# Reading a nanobody interface, one side chain at a time

A glutamate on a loop of the target sits at the heart of this binding site, surrounded by nanobody side chains. The target is the C-terminal OB-fold domain-containing protein of the RecQ-mediated genome instability protein 1 type, from Strongyloidea, and the binder is a 113-residue nanobody (VHH). Every structure and binding outcome here is computed rather than measured.

Target sequence: MDRFLELKIVLLADVLAKRKFWMLPKIVNVMGVCQVRGELTAKHGSWLLHIDVTDESIESQNCIVASQLLEKLLGFSVRQCEVLSREKNMYELSRCKERAMEVMKSFQRLDLVLSMEIHSQKEKLPLIVKVLSLYEALAAC

Starting nanobody: EVQLVESGGGVVQPGGSLRLSCVASRITYDLYIMAWYRQTPGNQRDWLATIYRIGYTRYADSVKGRFTVSRDNAKNTVYLQMNSLRPEDTALYYCRDIRNNYWGQGTLVTVSS

Computed backbone of the complex, before any changes:
């Protein structure tokens, strides 16, 4: 059995063309190349990170990384960083910044499977809810 | 600075076979995620096949079973083996580096009696 086929990797442009007919959001798997757009920021107590994704069907699609996924990857929340800043704990804040750089760099790996939540509304950006290496994704099948 | 060079195109009769090659102009260039496309006059480029560095492949339905993409890491080359060619396969064939969004110049395949 070819576990790669079980991942059901889709072309991002095809999904975006079909979403207007959907009644509910869908989660799809995409393989592509990511370019981080700007920096990791915080807004209203949540992490915000934009990533441009390129695949066979689309040269650049702006996506948002889900705040819950970012908290999992970073190991800390926006609130935890705010506490460290108020306490002037520069050592731990520096470690958080180092971890954030590592996480942002990890999106530039070339073997990622991205699970994206796609909404029918044209103005809603794809939401990246899960990121696995291809090896990890195949092991989980 | 880096150029992708396709080769292997030509004229072939229906039912025939051709193998296209795609090589980077620099031997040390990493061909990580590579794809083949084709284009007829007045139309957009159609995706045909993708090959990942570790050897996994994906195909468009229109060519599945007839075309095979492969790679030779020692030669830093990606191939497209085209079998059971049909007149509608006549097109300009391109390879593309998905990571860097580089395209080759294309190689012409003509399938005719």
């Amino acid at each position: 059995m070819d576990r790669f086929l079980e991942l059901k990797i889709v072309l991002l442009a095809d999904v975006l063309a079909k979403r207007k007919f959907w009644m509910l959001p869908k989660i799809v798997n995409v393989m592509g190349v990511c370019q981080v757009r700007g920096e990791l920021t915080a807004k209203h107590g949540s992490w915000l990170l934009h990533i441009d994704v390129t695949d066979e069907s689309i040269e650049s699609q702006n996506c948002i990384v889900a705040s819950q996924l970012l908290e999992k990857l970073l190991g800390f929340s926006v609130r935890q960083c705010e506490v460290l800043s108020r306490e002037k704990n520069m050592y731990e804040l520096s470690r958080c910044k180092e971890r954030a750089m590592e996480v942002m760099k990890s999106f530039q790996r070339l073997d990622l499977v991205l699970s994206m939540e796609i909404h029918s509304q044209k103005e809603k950006l794809p939401l990246i809810v899960k990121v696995l290496s291809l090896y990890e994704a195949l092991a989980a099948c | 600075e880096v150029q992708l060079v396709e080769s292997g195109g030509g004229v072939v009769q229906p039912g025939g076979s051709l193998r296209l090659s795609c090589v980077a102009s620099r031997i040390t260039y990493d061909l990580y995620i590579m794809a083949w496309y084709r284009q007829t006059p007045g139309n957009q480029r159609d995706w045909l096949a993708t090959i990942y560095r570790i050897g996994y492949t994906r195909y468009a339905d229109s060519v599945k079973g007839r075309f095979t993409v492969s790679r030779d890491n020692a030669k830093n080359t990606v191939y497209l083996q085209m079998n059971s060619l049909r007149p509608e396969d006549t097109a300009l064939y391109y390879c593309r580096d998905i990571r860097n969004n580089y395209w080759g110049q294309g190689t012409l395949v003509t399938v005719s009696s």

Numbering runs sequentially along each chain, with no antibody scheme applied. The glutamate is target E56. In the starting model it forms a salt bridge with binder R58 and a hydrogen bond with T50, while binder Y37 and R96 hydrogen-bond to its backbone. Binder W47 and I98 also lie against it.

Nearby, binder Y52, I54 and Y56 in CDR2 cover a hydrophobic patch made of target F4, M31, L134 and L138. Binder Y32 in CDR1 and R99 in CDR3 meet target L110.

Mutations are always in the binder. Each round modifies the template, meaning the best design so far, and is compared with it.

## Round 1: R58T and R99W

Computationally, the binder carrying R58T and R99W binds far less well than the template. No reliable pose emerges, so the new contacts are unknown.

In the template, R58 in CDR2 lies along target F4 and I9 and pairs with target E56. Threonine has neither that reach nor that charge. In CDR3, tryptophan puts a rigid ring system where flexible R99 meets target L110. Either mutation could be responsible, and both are dropped.

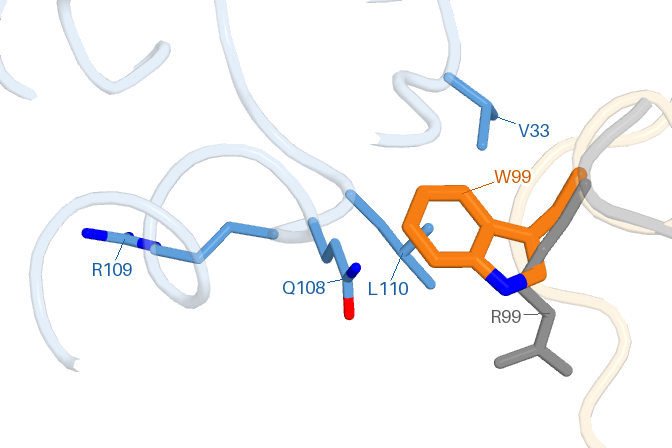
R99W laid onto the earlier design's pose near target V33, Q108, R109 and L110, with the old side chain gray, the new one orange and target residues blue. Each close-up shows one of several predicted models, with close polar atoms joined by dashes; the text goes by what most predictions agree on, which may be fewer bonds.

## Round 2: R58M

R58M is predicted to weaken affinity for the target.

Methionine resembles the greasy stem of arginine and keeps the contacts with target F4 and I9, but it cannot form the salt bridge with target E56. New hydrogen bonds elsewhere, from binder Y32 to target D111 and from binder Y52 to target E56, apparently do not compensate. We infer that the charged tip matters, and R58 stays.

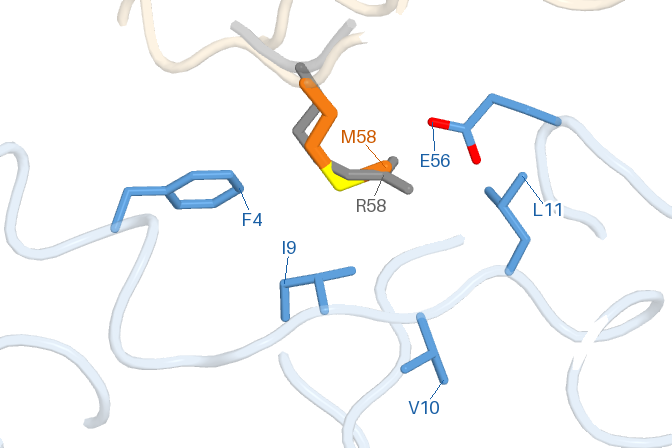
R58M with target F4, I9, V10, L11 and E56.

## Round 3: I33F

I33F appears beneficial to binding in the model.

I33, in CDR1, only grazes target V33 and L110. Phenylalanine reaches farther and settles against target M31, G32, V33 and E56. A glycine leaves room on a protein's surface, and the flat ring plausibly fills space that isoleucine leaves empty. I33F enters the template.

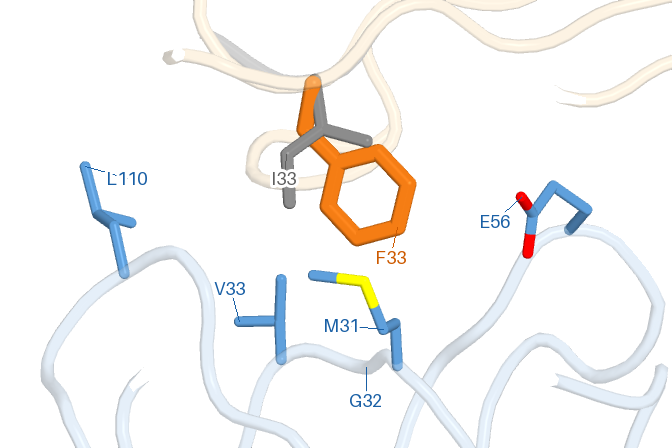
I33F with target M31, G32, V33, E56 and L110.

## Round 4: Y52R and T57P

With Y52R and T57P, both in CDR2, the computed binding compares favorably with the template's.

Y52 contacts target F4 and M31 and, in this template, hydrogen-bonds to target E56. Arginine keeps only M31 of these partners and adds a salt bridge with target D111. Binder Y32 also gains a hydrogen bond to D111, and binder I54 trades target L134 for that same aspartate.

Position 57 hardly reaches target F4 as either threonine or proline, so any contribution from proline may lie in stiffening the loop. The credit cannot be divided, and both mutations are carried forward.

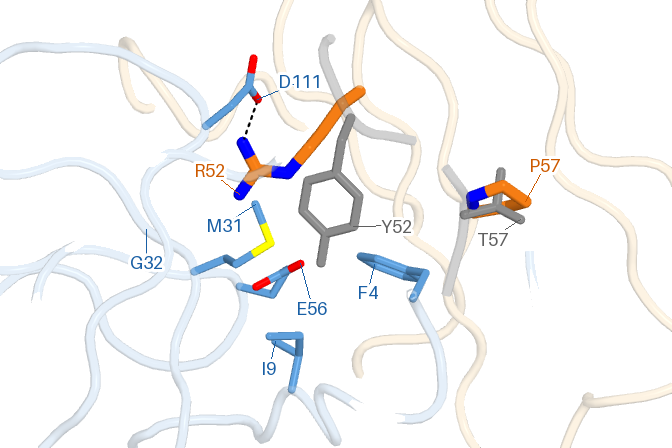
Y52R and T57P with target F4, I9, M31, G32, E56 and D111.

## Round 5: R52D and R99K

The pair R52D and R99K is expected to weaken affinity sharply, and the complex can no longer be modelled with confidence.

Aspartate would set a negative charge near target D111, the salt-bridge partner of R52, and shorten the side chain that meets target M31. Lysine keeps the charge of R99, which here lies against target V33 and L110, but lacks its flat guanidinium group. Charge repulsion is the likelier explanation, though it is not tested alone. The template keeps both arginines.

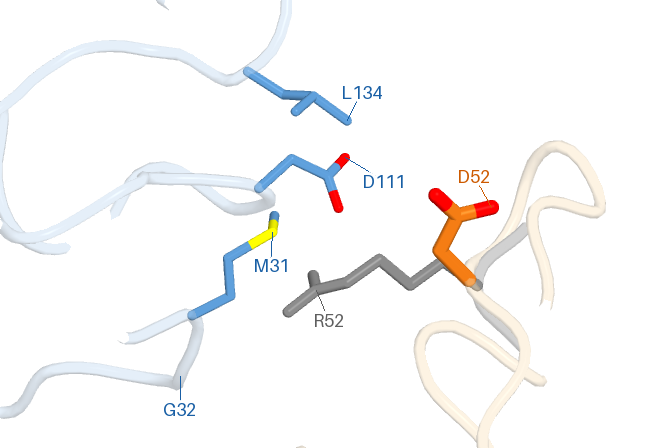
R52D laid onto the earlier design's pose, with target M31, G32, D111 and L134.

## Round 6: Y32W and Y56N

Together, Y32W and Y56N appear detrimental to predicted binding.

Tryptophan at binder position 32 still meets target L110 but loses the tyrosine's hold on target D111. Binder Y56 spreads across target M1, F4, L134 and L138. Asparagine keeps only F4 and adds a hydrogen bond to target D2.

Elsewhere, binder R52 loses its salt bridge and binder R96 its bond to the target E56 backbone. In return, binder I54 regains target L134, and binder R52 and R58 find backbone hydrogen bonds. Uncovering the hydrophobic patch is one plausible cost among several. Neither mutation is kept.

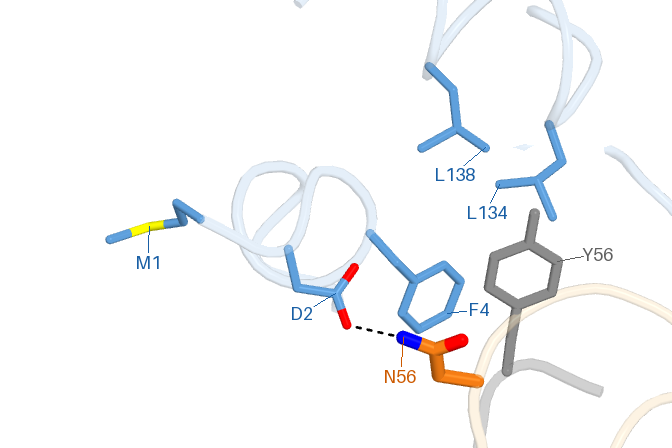
Y56N with target M1, D2, F4, L134 and L138.

## Round 7: I54Q and I98L

Computationally, the binder carrying I54Q and I98L outperforms the template.

In CDR2, I54 lies against target D111, whereas glutamine finds no lasting partner. In CDR3, leucine meets target D55 and E56 just as isoleucine does. Binder Y37 gains contact with target E56, but binder F33 loses it, and binder Y32 lets go of target D111.

These contacts do not explain the gain. Glutamine may suit an exposed position, or leucine may fit the acidic loop more comfortably. Both join the template.

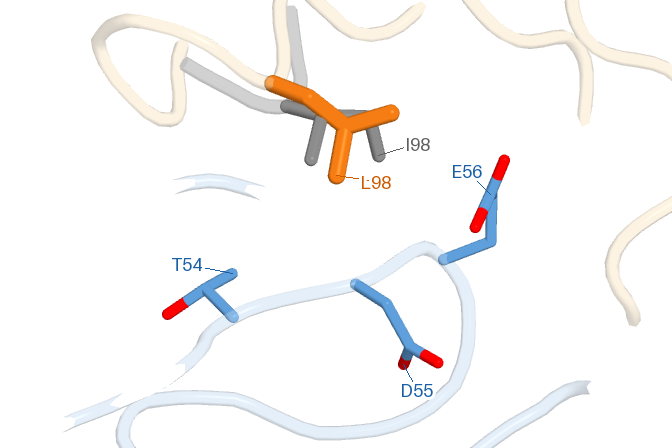
I98L with target T54, D55 and E56.

## Round 8: R99W

R99W, on its own, is predicted to lower affinity greatly.

Tryptophan keeps the arginine's contact with target L110 and adds target V33, but the binder's pose shifts. Perhaps the bulky ring cannot fit without displacing the rest of the interface, or perhaps the lost charge matters. Touching more residues need not mean a better fit. This mutation could also account for round 1, and R99 stays.

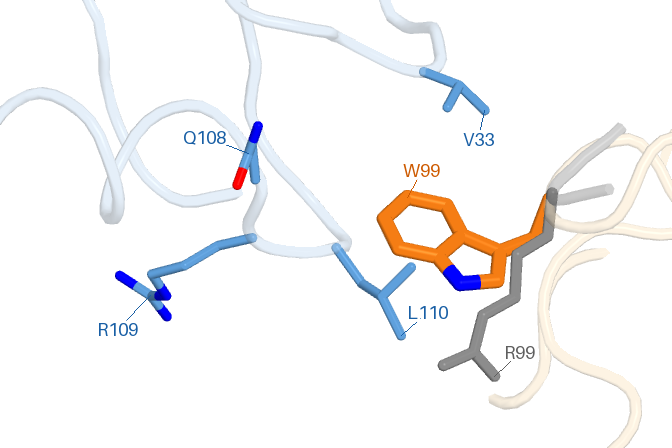
R99W with target V33, Q108, R109 and L110.

## Round 9: Y56F and L98D

Y56F with L98D appears highly detrimental to binding, and the prediction yields no trustworthy pose.

Phenylalanine removes only the hydroxyl from the ring that covers target F4, L134 and L138. Aspartate at position 98 is more drastic, since it puts a carboxylate where leucine lies against target D55 and E56. Repulsion there is the natural suspect, but a role for the hydroxyl cannot be excluded. The template is unchanged.

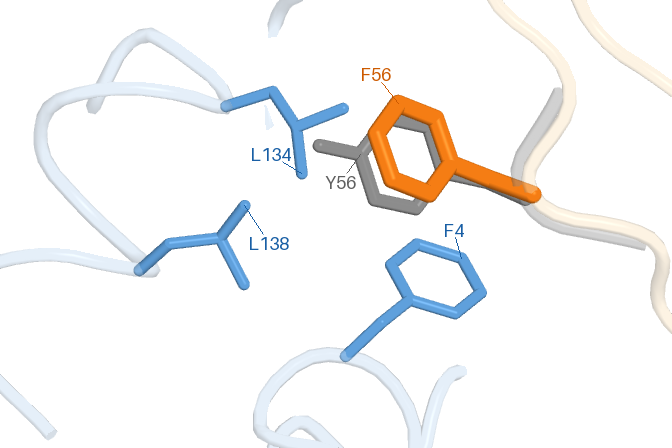
Y56F laid onto the earlier design's pose, with target F4, L134 and L138.

## Round 10: P57G

In the calculations, the binder carrying P57G binds less well than the template.

Both residues merely brush target F4, so contacts offer no explanation. Proline restricts the backbone, while glycine frees it. A looser CDR2 may be worse at presenting the neighbors on either side, binder Y56 and R58. P57 is retained.

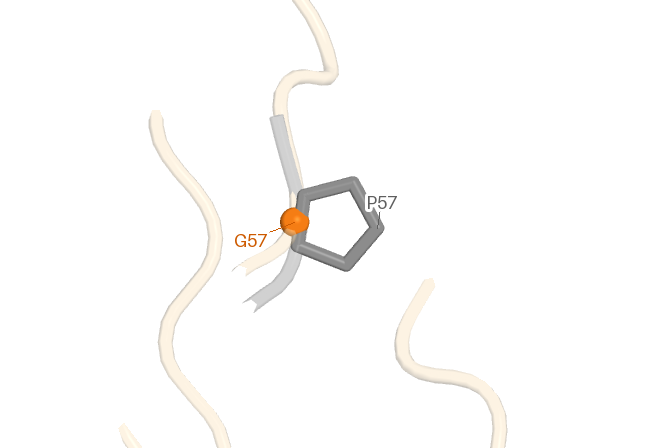
P57G, with no target residue close enough to be drawn.

## Round 11: P57I and N101R

P57I and N101R together bring a large drop in predicted affinity.

Isoleucine loses even the faint contact with target F4, along with proline's backbone restraint. In CDR3, N101 hydrogen-bonds to target E59. The longer arginine, despite its complementary charge, bonds to target T54 instead.

Binder Y56 also slips off target L138, while binder F33 regains target E56 and binder R58 bonds to the target I9 backbone. Either loop could be the source of the loss, and both mutations are discarded.

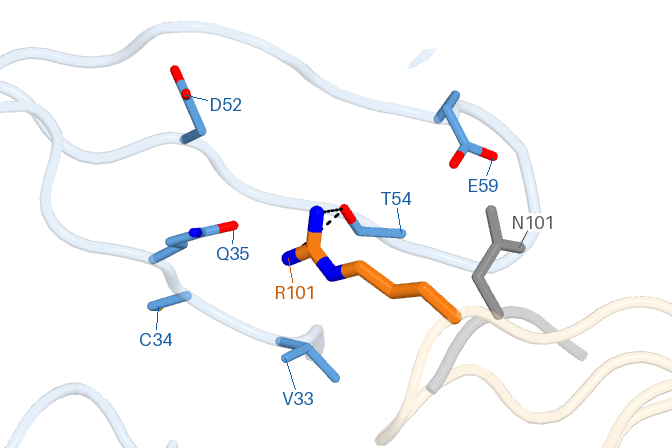
N101R with target V33, Q35, D52, T54 and E59.

## Round 12: Y56A

Y56A appears severely detrimental to modelled binding, leaving no dependable pose.

Alanine's methyl group cannot span target F4, L134 and L138 as the tyrosine ring does. This single mutation suggests that Y56 is an anchor, and it supports the idea that asparagine contributes to the loss in round 6. Y56 stays.

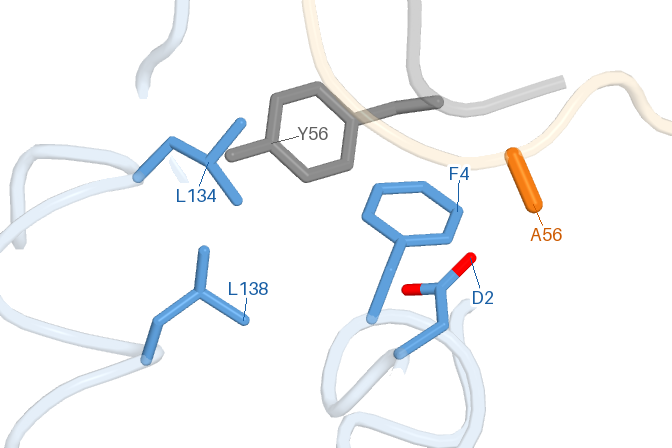
Y56A with target D2, F4, L134 and L138.

## Round 13: Y32Q and L98F

Computationally, the binder carrying Y32Q and L98F binds comparably to the template.

Glutamine preserves the tyrosine's contact with target L110. Phenylalanine keeps target D55 and E56 and adds target T54, while binder N101 loses its hydrogen bond to target E59. Both positions seem accommodating, although a gain at one could mask a loss at the other. With no advantage shown, the template stands.

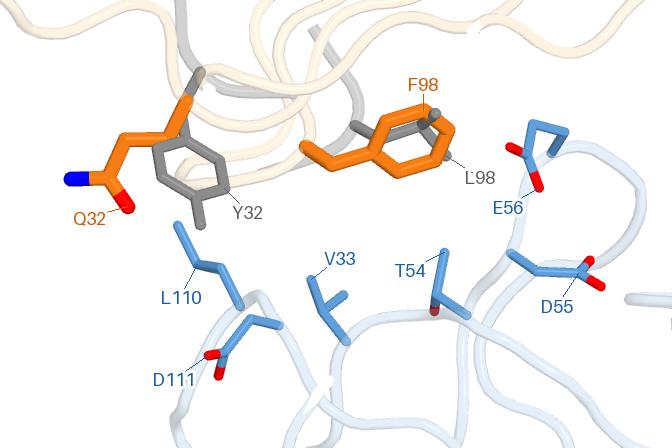
L98F and Y32Q with target V33, T54, D55, E56, L110 and D111.

## Round 14: Y32R and Y56R

The combination of Y32R and Y56R is expected to weaken affinity drastically, and no convincing complex is predicted.

Each mutation swaps an aromatic ring for a flexible cation. Binder Y32 meets only target L110, whereas binder Y56 covers target F4, L134 and L138, so position 56 seems to have more to lose. Neither is adopted.

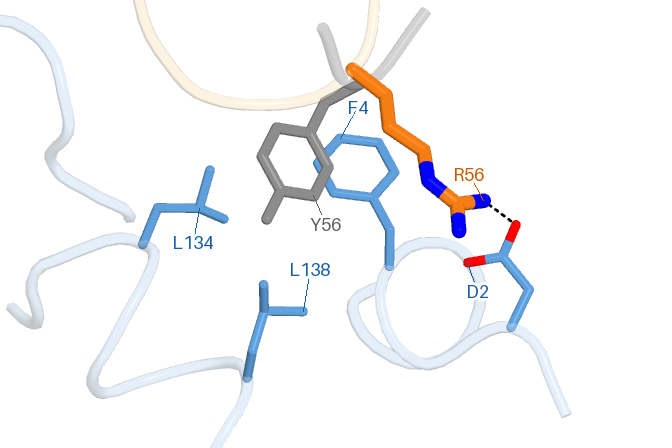
Y56R with target D2, F4, L134 and L138.

## Round 15: Y56R

Y56R alone appears strongly detrimental to predicted binding, again without a reliable pose.

This mutation is therefore enough to explain round 14. Arginine is large, but its charged tip is costly to bury against target F4, L134 and L138. Taken with the alanine result, this suggests that the patch needs a side chain that is both broad and largely nonpolar. The template keeps Y56.

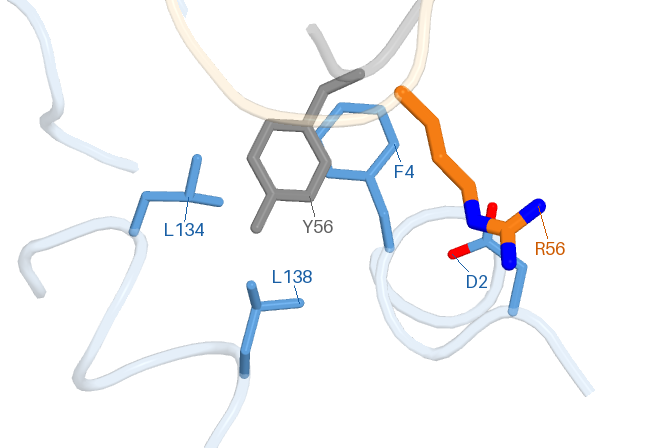
Y56R laid onto the earlier design's pose, with target D2, F4, L134 and L138.

## Round 16: Y32E

The binder carrying Y32E is computed to bind about as well as the template.

Glutamate meets target L110 just as tyrosine and glutamine do, with no evident penalty from nearby target D111. That contact apparently needs no aromatic ring. Y32 remains, since the change brings no gain.

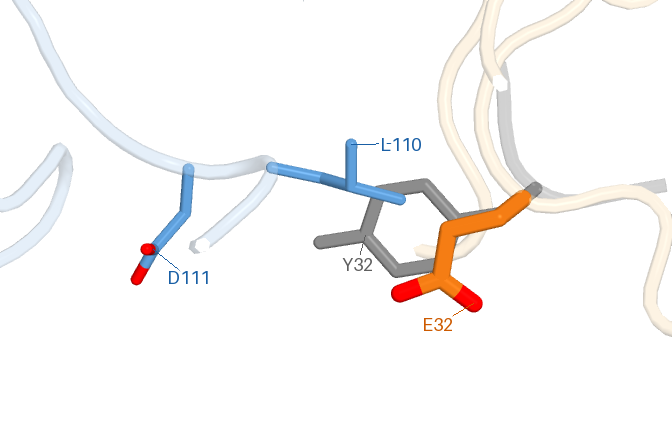
Y32E with target L110 and D111.

## Round 17: R58H and L98F

R58H with L98F is predicted to reduce affinity steeply, and the model cannot place the binder with any certainty.

Histidine is shorter than arginine and mostly neutral, so it is unlikely to both lie along target F4 and I9 and pair with target E56. Phenylalanine replaces the leucine beside target D55 and E56, a change tolerated in round 13 alongside Y32Q. Suspicion therefore falls on R58H, in line with round 2. Neither mutation is kept.

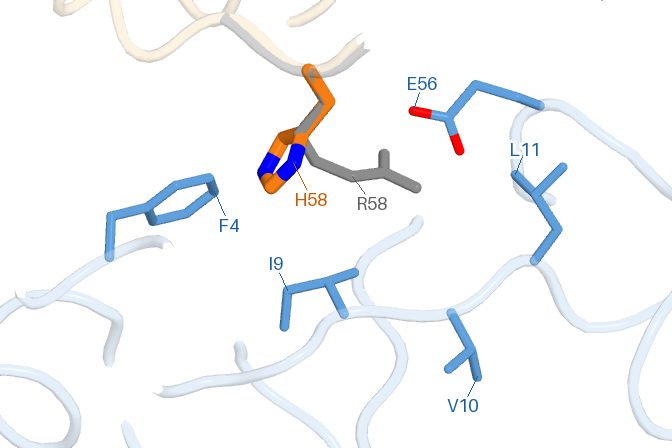
R58H laid onto the earlier design's pose, with target F4, I9, V10, L11 and E56.

## The best design

The best design overall is the template from round 7, carrying I33F, Y52R, I54Q, T57P and I98L. It is predicted to bind far better than the starting nanobody, and its interface is modelled with confidence.

Final nanobody: EVQLVESGGGVVQPGGSLRLSCVASRITYDLYFMAWYRQTPGNQRDWLATIRRQGYPRYADSVKGRFTVSRDNAKNTVYLQMNSLRPEDTALYYCRDLRNNYWGQGTLVTVSS

In the final model, binder R96 forms a salt bridge with target E59. Binder R52 rests against target M31, but its earlier salt bridge with target D111 is not among the final contacts.

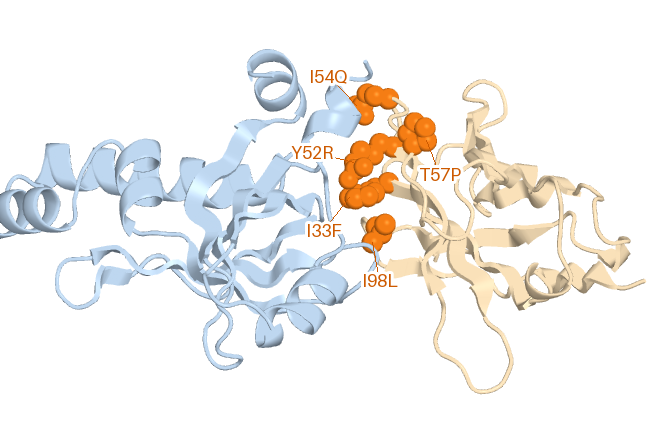
The whole final complex, with the target pale blue, the binder pale orange and side chains that differ from the start as orange spheres.

## What this target wants from a binder

The predictions favor a firm grip on the target's acidic loop. Arginine at binder position 58 pairs with target E56 while covering target F4 and I9. Binder Y37, W47 and T50 surround the same glutamate, and binder R96 and N101 engage target E59. The roles of Y37, W47, T50 and R96 rest on contacts alone, as none is mutated.

They also favor aromatic rings on the nonpolar surfaces: tyrosine at binder position 56 over target F4, L134 and L138, and phenylalanine at position 33 over target G32 and V33. Proline at 57 does better than glycine, probably by steadying CDR2, and arginine at 99 does far better than tryptophan. Arginine at 52, glutamine at 54 and leucine at 98 belong to favored pairs, without individual proof. Binder position 32 accepts tyrosine, glutamine or glutamate.

The models argue against removing the charge at binder position 58, putting a small or positively charged residue at 56, and placing tryptophan at 99. More tentatively, they disfavor acidic residues at 52 and 98, where the target presents carboxylates of its own.